# Mutating a minibinder against a bacterial ArsR-type helix-turn-helix protein

The binder covers a mostly polar surface of its target, a bacterial HTH arsR-type domain-containing protein. Target helices present a tyrosine and a proline among glutamines and basic side chains, while a neighboring loop and strand add more glutamines and an arginine.

Target sequence: MANDTFSALADPTRRGILELLAGNPELSATQIYERFDVSPQAISQHLKILRETQLVRVEKRAQQRIYSLNIDPVKELEHWAQAIRQQWDGRLNAMDRVLAEEMAKRKANQANHENKGE

Starting minibinder, 70 residues: SNYNLEDYEGLMEELFDLMNDKGWDSGSLSPEELEEIVQYAYEYLMENHPGMSEEEAMDVAIAVVEFMVQ

Structure prediction before any mutation:
Amino acid sequence: MANDTFSALADPTRRGILELLAGNPELSATQIYERFDVSPQAISQHLKILRETQLVRVEKRAQQRIYSLNIDPVKELEHWAQAIRQQWDGRLNAMDRVLAEEMAKRKANQANHENKGE
Amino acid sequence: SNYNLEDYEGLMEELFDLMNDKGWDSGSLSPEELEEIVQYAYEYLMENHPGMSEEEAMDVAIAVVEFMVQ
């Protein structure tokens, strides 16, 4: 799943299509073709890739093809990114704790020297 | 085109699949490739739009293909 989603999102036109559908909940294939400078054939191939990777859904309404965003893979991508960030933040928090412990040790050593009357 | 292309998106899907399967680029089709695509479109319309006359099916096939090869 994540690998297929990353490959699908690598293309800027495919990202543009997803952004369009995020702002327009249902669009026909023709309405999508009209929004981009690339050929209808190229958009058709992008839509096929997005459908196959489940980033969009298509509904057949008689002879029309109505596209909508499938938010579930986007949510999964968000969760993956959040997990990476949380692991990174955990390493930095552990480093901060080590520094705080070292500073506390230094203050205790200073206090011991001062208390000995020297 | 005088036709509402949204009513023929099923046809367009089939034609793009045909072109991609054959490795045909809409920007550089030969006359023979165009004829094959139009004939395919005509046959699709006769099969999937049963109230359409032969003349109307050919007119629509040409209009749809003209849009696709722009």

All structures and binding changes described here are computational predictions, not experimental observations. Each step mutates the running best, initially the starting binder.

## Step 1: F16V

Against the target, the F16V form is predicted to perform far worse than the running best. F16, on binder helix 1, rests against target Y33, P40, Q41 and S44. Valine reaches only the last two, suggesting that the ring is needed to cover the tyrosine and proline. F16 stays.

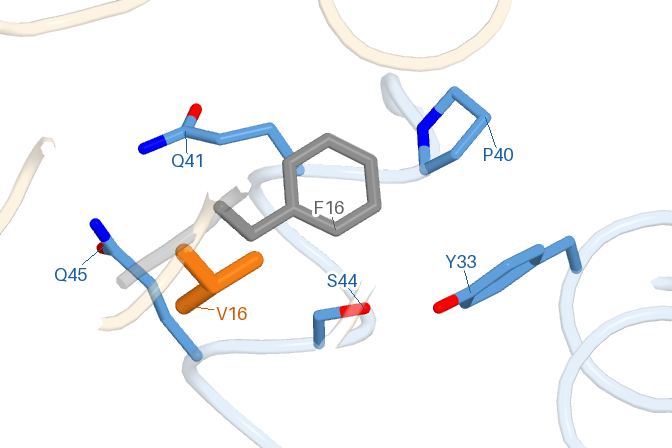
F16V beside target Y33, P40, Q41 and S44, with the old side chain gray, the new one orange and target residues blue. Throughout, dashed lines are the polar contacts of just the one model drawn; the text counts only contacts that most of the models share.

## Step 2: E6Q

Upon E6Q, the complex is expected to form much less readily. In helix 1, E6 hydrogen-bonds to target S28 and lies against Q64, whereas glutamine only grazes this region. The side chains are similar in size, so the carboxylate probably matters. E6 is kept.

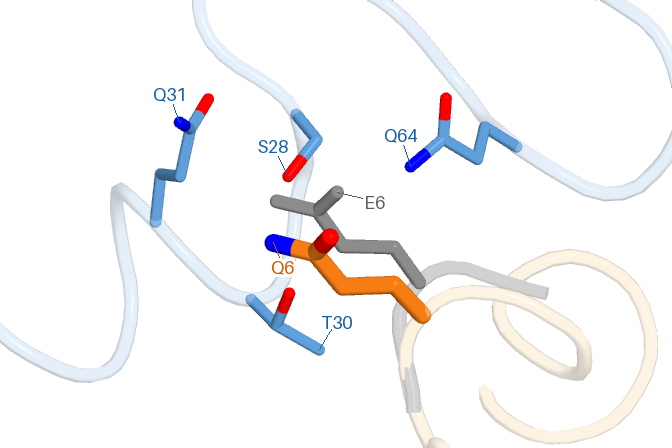
E6Q near target S28, T30, Q31 and Q64.

## Step 3: L5F/E9D

L5F/E9D, within helix 1, favors predicted binding. L5 hardly meets target T30, while F5 makes a backbone hydrogen bond to it. D9 gives up target S28 but keeps hydrogen bonds to T30 and the backbone of R65, and binder E6 gains one to target Q31. The shorter acid may seat the helix more closely, though neither mutation can be credited alone. Both are carried forward.

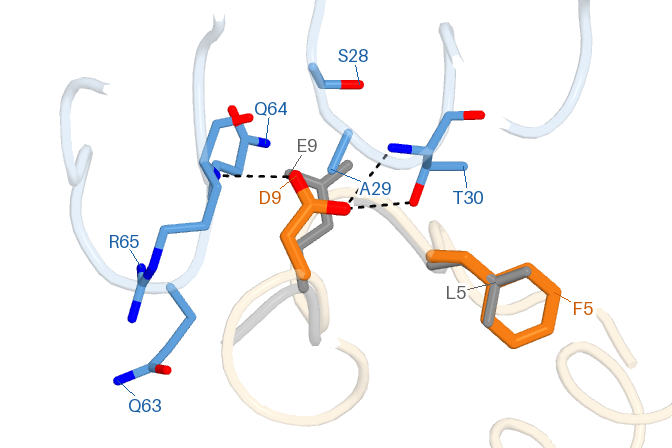
L5F/E9D among target S28, A29, T30, Q64 and R65.

## Step 4: E13S

The E13S variant is modelled as a much weaker binder than the running best. E13, in helix 1, forms salt bridges with target R51 and R65; serine merely touches R65. Binder E14 and D17 now pair with that arginine, apparently without making up the loss. E13 stays.

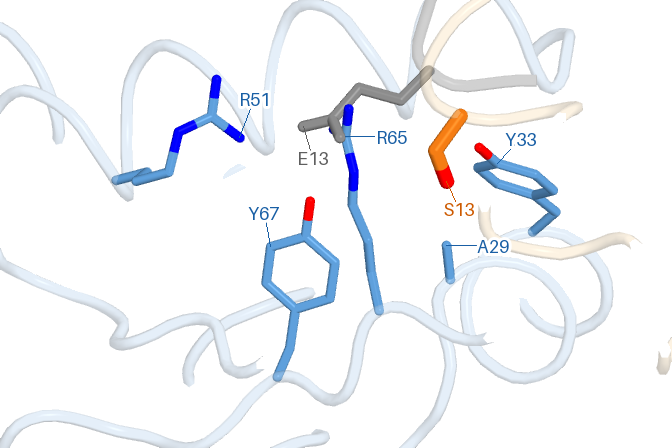
E13S near target Y33, R51 and R65.

## Step 5: E6S/F16R

Versus the running best, E6S/F16R is predicted to bind far worse and is dropped. The variant cannot be placed reliably, so its contacts are unknown. Plausibly, serine is too short to replace E6 at target S28 and Q31, and arginine brings charge to the patch that F16 covered.

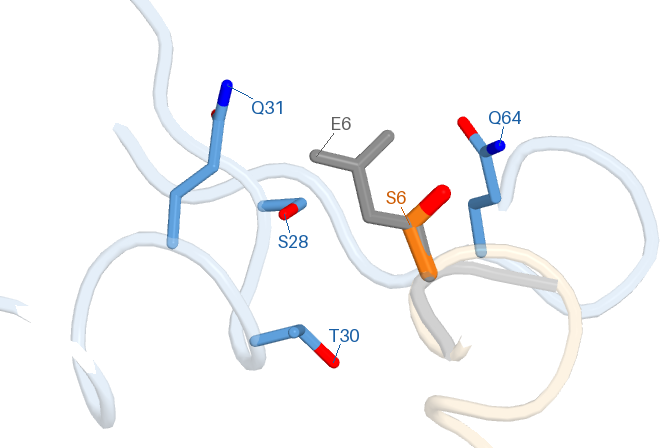
E6S, with the variant laid onto the earlier pose, near target S28, T30, Q31 and Q64.

## Step 6: Y8D

The Y8D form is computed to perform far worse against the target. Y8, in helix 1, only brushes target Q63. Aspartate contacts it more fully, but binder F5 and E6 lose their hydrogen bonds to target T30 and S28. The tyrosine may help position the start of the helix, and it remains.

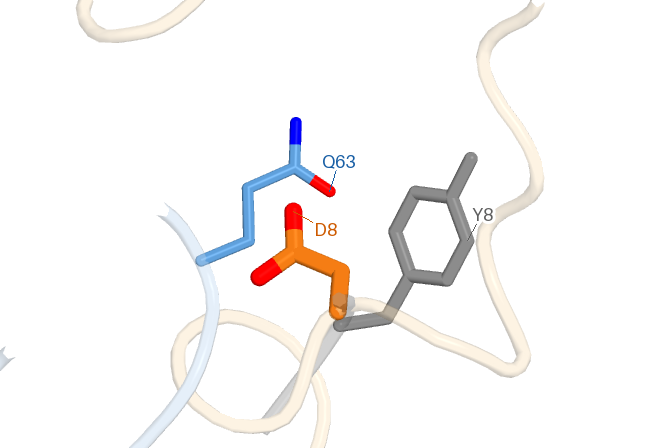
Y8D beside target Q63.

## Step 7: F5L/D7Y

With F5L/D7Y, the modelled complex forms much less readily. Restoring leucine loses the backbone hydrogen bond to target T30, and Y7 lacks the bond that D7 makes to target Q64. Either loss could loosen this end of helix 1. Neither mutation is kept.

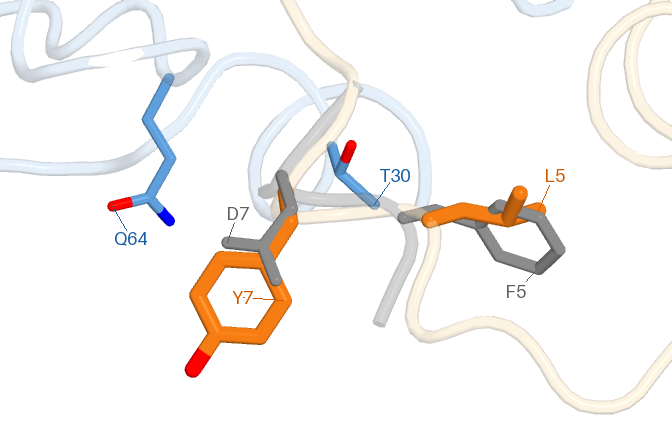
F5L/D7Y beside target T30 and Q64.

## Step 8: H49Y

H49Y, in a binder loop, is predicted to favor binding. Both rings lie against target Q63, so the contact changes are elsewhere: binder N20 settles against target Q45 and binder F67 against target Y33 and E34, while binder N48 loses a backbone hydrogen bond to Q63. The larger ring may adjust how the binder sits. Y49 joins the running best.

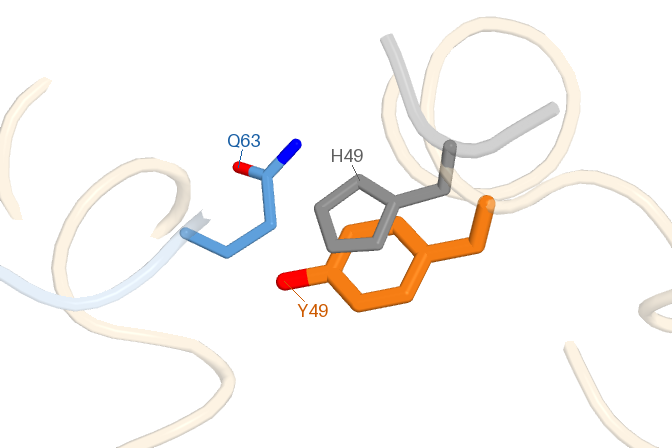
H49Y beside target Q63.

## Step 9: E6D/G10P

The E6D/G10P variant is expected to be a much weaker binder. The shorter D6 still bonds to target S28 but no longer reaches T30 or Q31. P10 loses the backbone-to-backbone hydrogen bond from G10 to target Q63; proline has no amide hydrogen and can distort a helix. Either change could be responsible, and both are discarded.

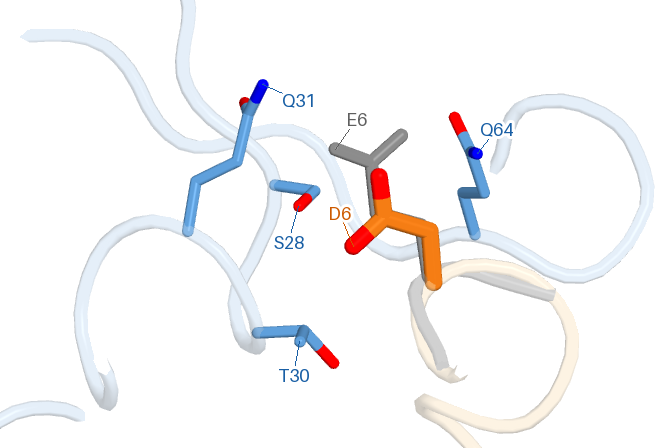
E6D near target S28, T30, Q31 and Q64.

## Step 10: F16Y

Compared with the running best, F16Y binds far worse in the prediction. Tyrosine touches the same target residues as phenylalanine, so local contacts do not explain this. Binder F5 and E6 lose hydrogen bonds to target T30 and S28, perhaps because accommodating the hydroxyl shifts the helix. F16 is retained.

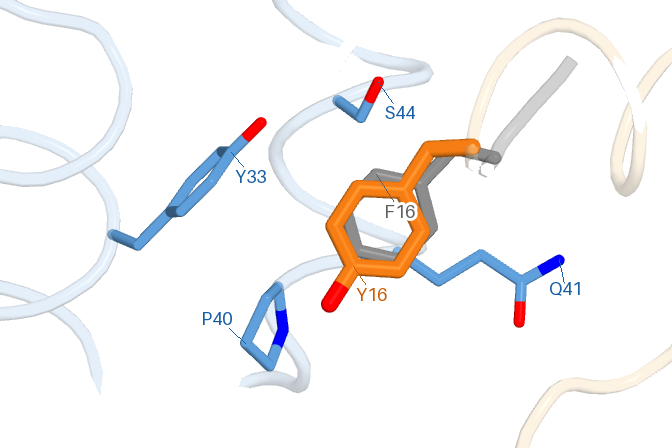
F16Y against target Y33, P40, Q41 and S44.

## Step 11: D9F

Against the target, the D9F form is predicted to fare far worse. D9 hydrogen-bonds to the target backbone at A29, T30 and R65, a setting well suited to a small carboxylate. No dependable structure emerges for the variant, but a bulky ring without hydrogen-bonding groups probably cannot substitute. D9 stays.

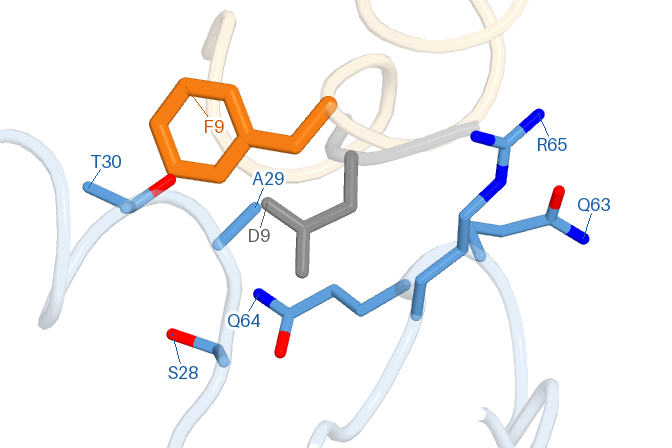
D9F among target A29, T30, Q63, Q64 and R65.

## Step 12: Y49L

Upon Y49L, the complex is computed to form less readily. Leucine still touches target Q63, but the packing that binder N20 and F67 gained with Y49 disappears. This supports an indirect role for the tyrosine in seating the binder, and Y49 is kept.

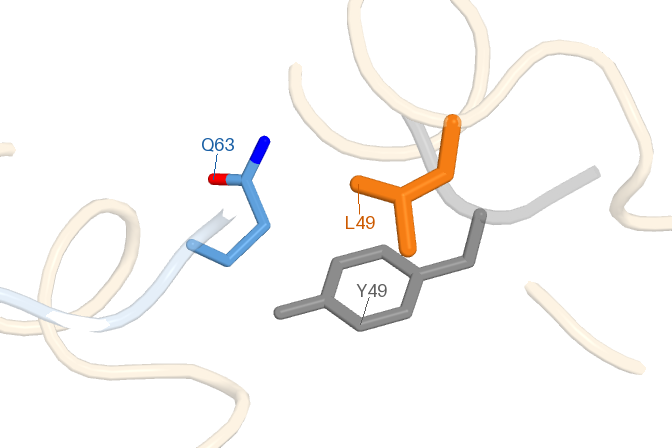
Y49L beside target Q63.

## Step 13: Y8M/M19I

Y8M/M19I, within helix 1, strongly disfavors predicted binding. Y8 and M19 only skim target Q63 and Q41, respectively, and the variant's placement is uncertain, so contacts offer no explanation. An effect on the binder's own fold is possible. The pair is dropped.

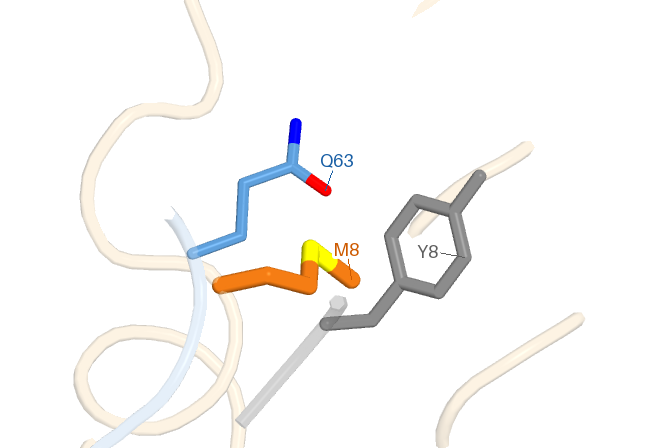
Y8M beside target Q63.

## Step 14: N20D

The N20D variant is modelled as a stronger binder than the running best. Late in helix 1, aspartate keeps the hydrogen bonds that asparagine made to target Q41 and Q45, while binder E13 loses its salt bridge to target R51. The contacts do not account for the gain, though a charged acceptor may bond more strongly to the glutamine amides. D20 is carried forward.

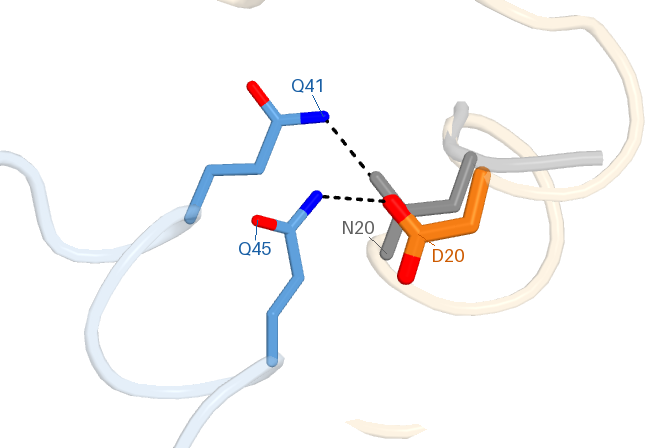
N20D beside target Q41 and Q45.

## Step 15: M12E/S26L

Versus the running best, M12E/S26L is expected to bind far worse and is set aside. M12, in helix 1, leans on target Y33, and binder loop residue S26 hydrogen-bonds to target Q41 through both backbone and side chain. The variant has no trustworthy pose, but charging a hydrophobic contact and removing a bonding hydroxyl could each be costly.

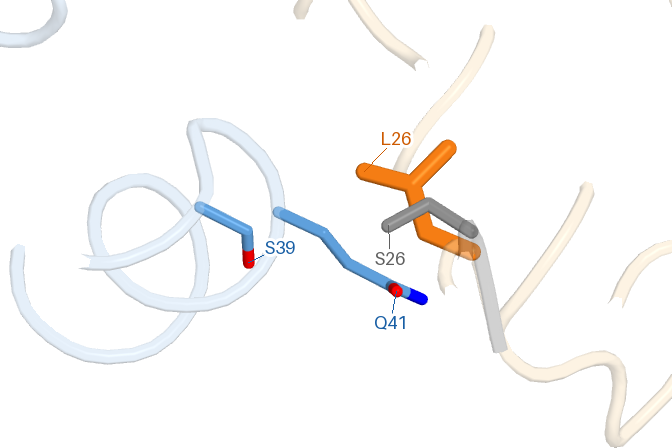
S26L, with the variant laid onto the earlier pose, near target S39 and Q41.

## Step 16: F16I

The F16I form performs far worse than the running best in the model. Like valine, isoleucine retains target Q41 and S44 but misses Y33 and P40. Hydrophobicity without the ring's reach seems insufficient, and F16 stays.

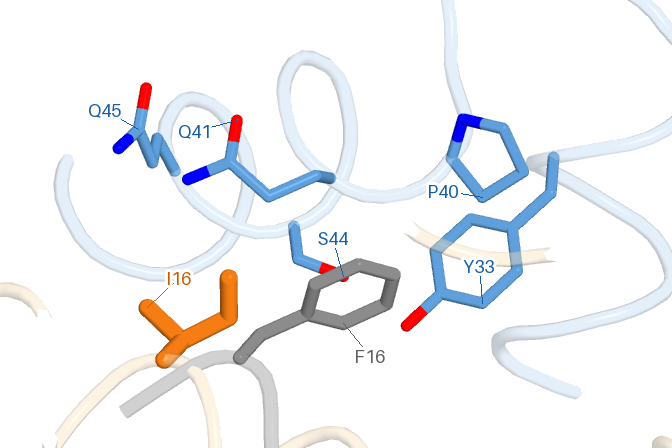
F16I near target Y33, P40, Q41 and S44.

## Step 17: G10D/M19Y

With G10D/M19Y, the complex is predicted to form much less readily. Both helix 1 side chains add packing, D10 on target Q63 and Y19 on target Q41. However, binder D9 loses its backbone bond to Q63, and binder D20 trades its bond to target Q45 for a salt bridge with target K48. The added bulk may displace the helix. Neither mutation is kept.

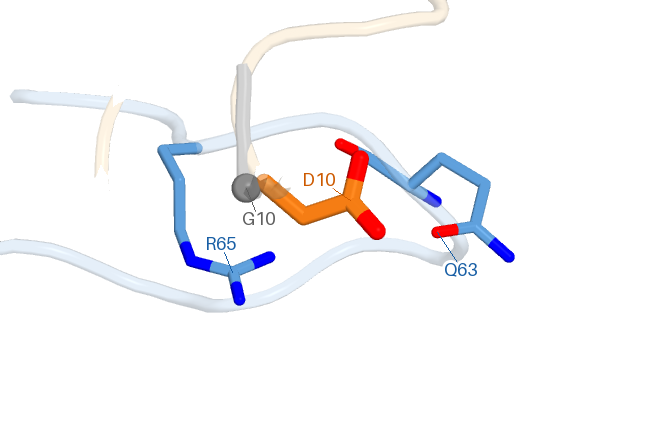
G10D beside target Q63 and R65.

## Step 18: D20Y

D20Y, within the binding region, is computed to disfavor binding. Tyrosine lies against target Q41 and Q45 and hydrogen-bonds to their backbone instead of their side chains. The extra packing apparently does not repay the loss of the compact acid, so D20 remains.

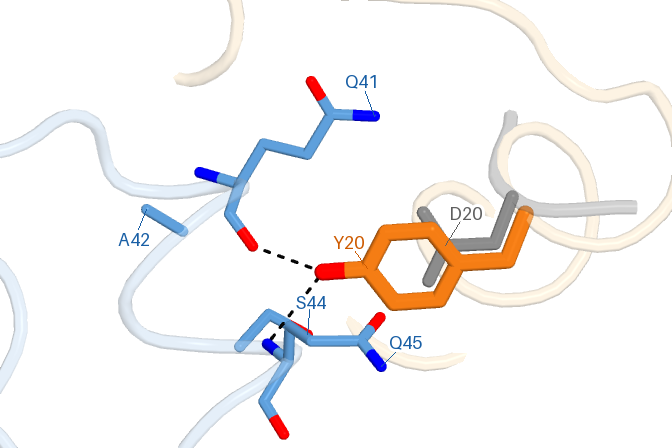
D20Y near target Q41, A42, S44 and Q45.

## The resulting design

The overall best carries L5F/E9D/N20D/H49Y. It is predicted to bind far better than the starting binder, and its interface is modelled with confidence.

Final sequence: SNYNFEDYDGLMEELFDLMDDKGWDSGSLSPEELEEIVQYAYEYLMENYPGMSEEEAMDVAIAVVEFMVQ

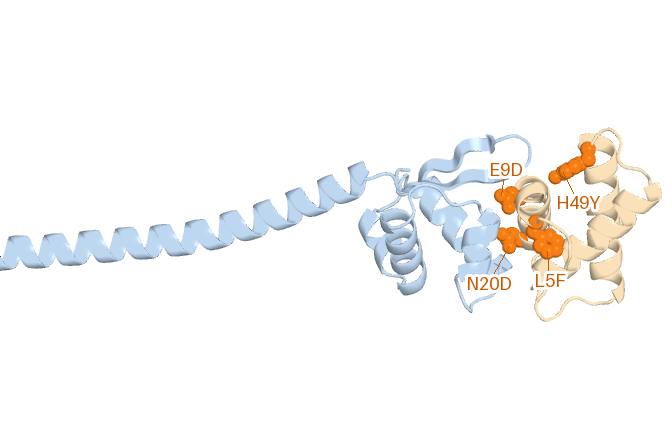
The final complex, with the target pale blue, the binder pale orange and side chains that differ from the start as orange spheres.

## What this target wants from a binder

The predictions favor an interface carried by binder helix 1, with acids facing the target's hydrogen-bond donors and positive charge. E6 meets target S28 and Q31, D9 the target backbone at A29, T30 and R65, E13 target R65, and D20 target Q41 and Q45. Among these acids, phenylalanine at binder position 16 covers target Y33 and P40. Outside the helix, tyrosine is preferred over histidine or leucine at binder position 49, against target Q63.

Binder F5, D7, G10, M12 and S26 also make contacts that appear worth preserving, although they were changed only in pairs. Binder Y8 is favored over aspartate despite its slight contact.

The predictions argue against valine, isoleucine or tyrosine at binder position 16, neutralizing position 6 or 13, and placing aromatic rings at 9 or 20. More tentatively, they discourage replacing the glycine at 10, where the two backbones meet.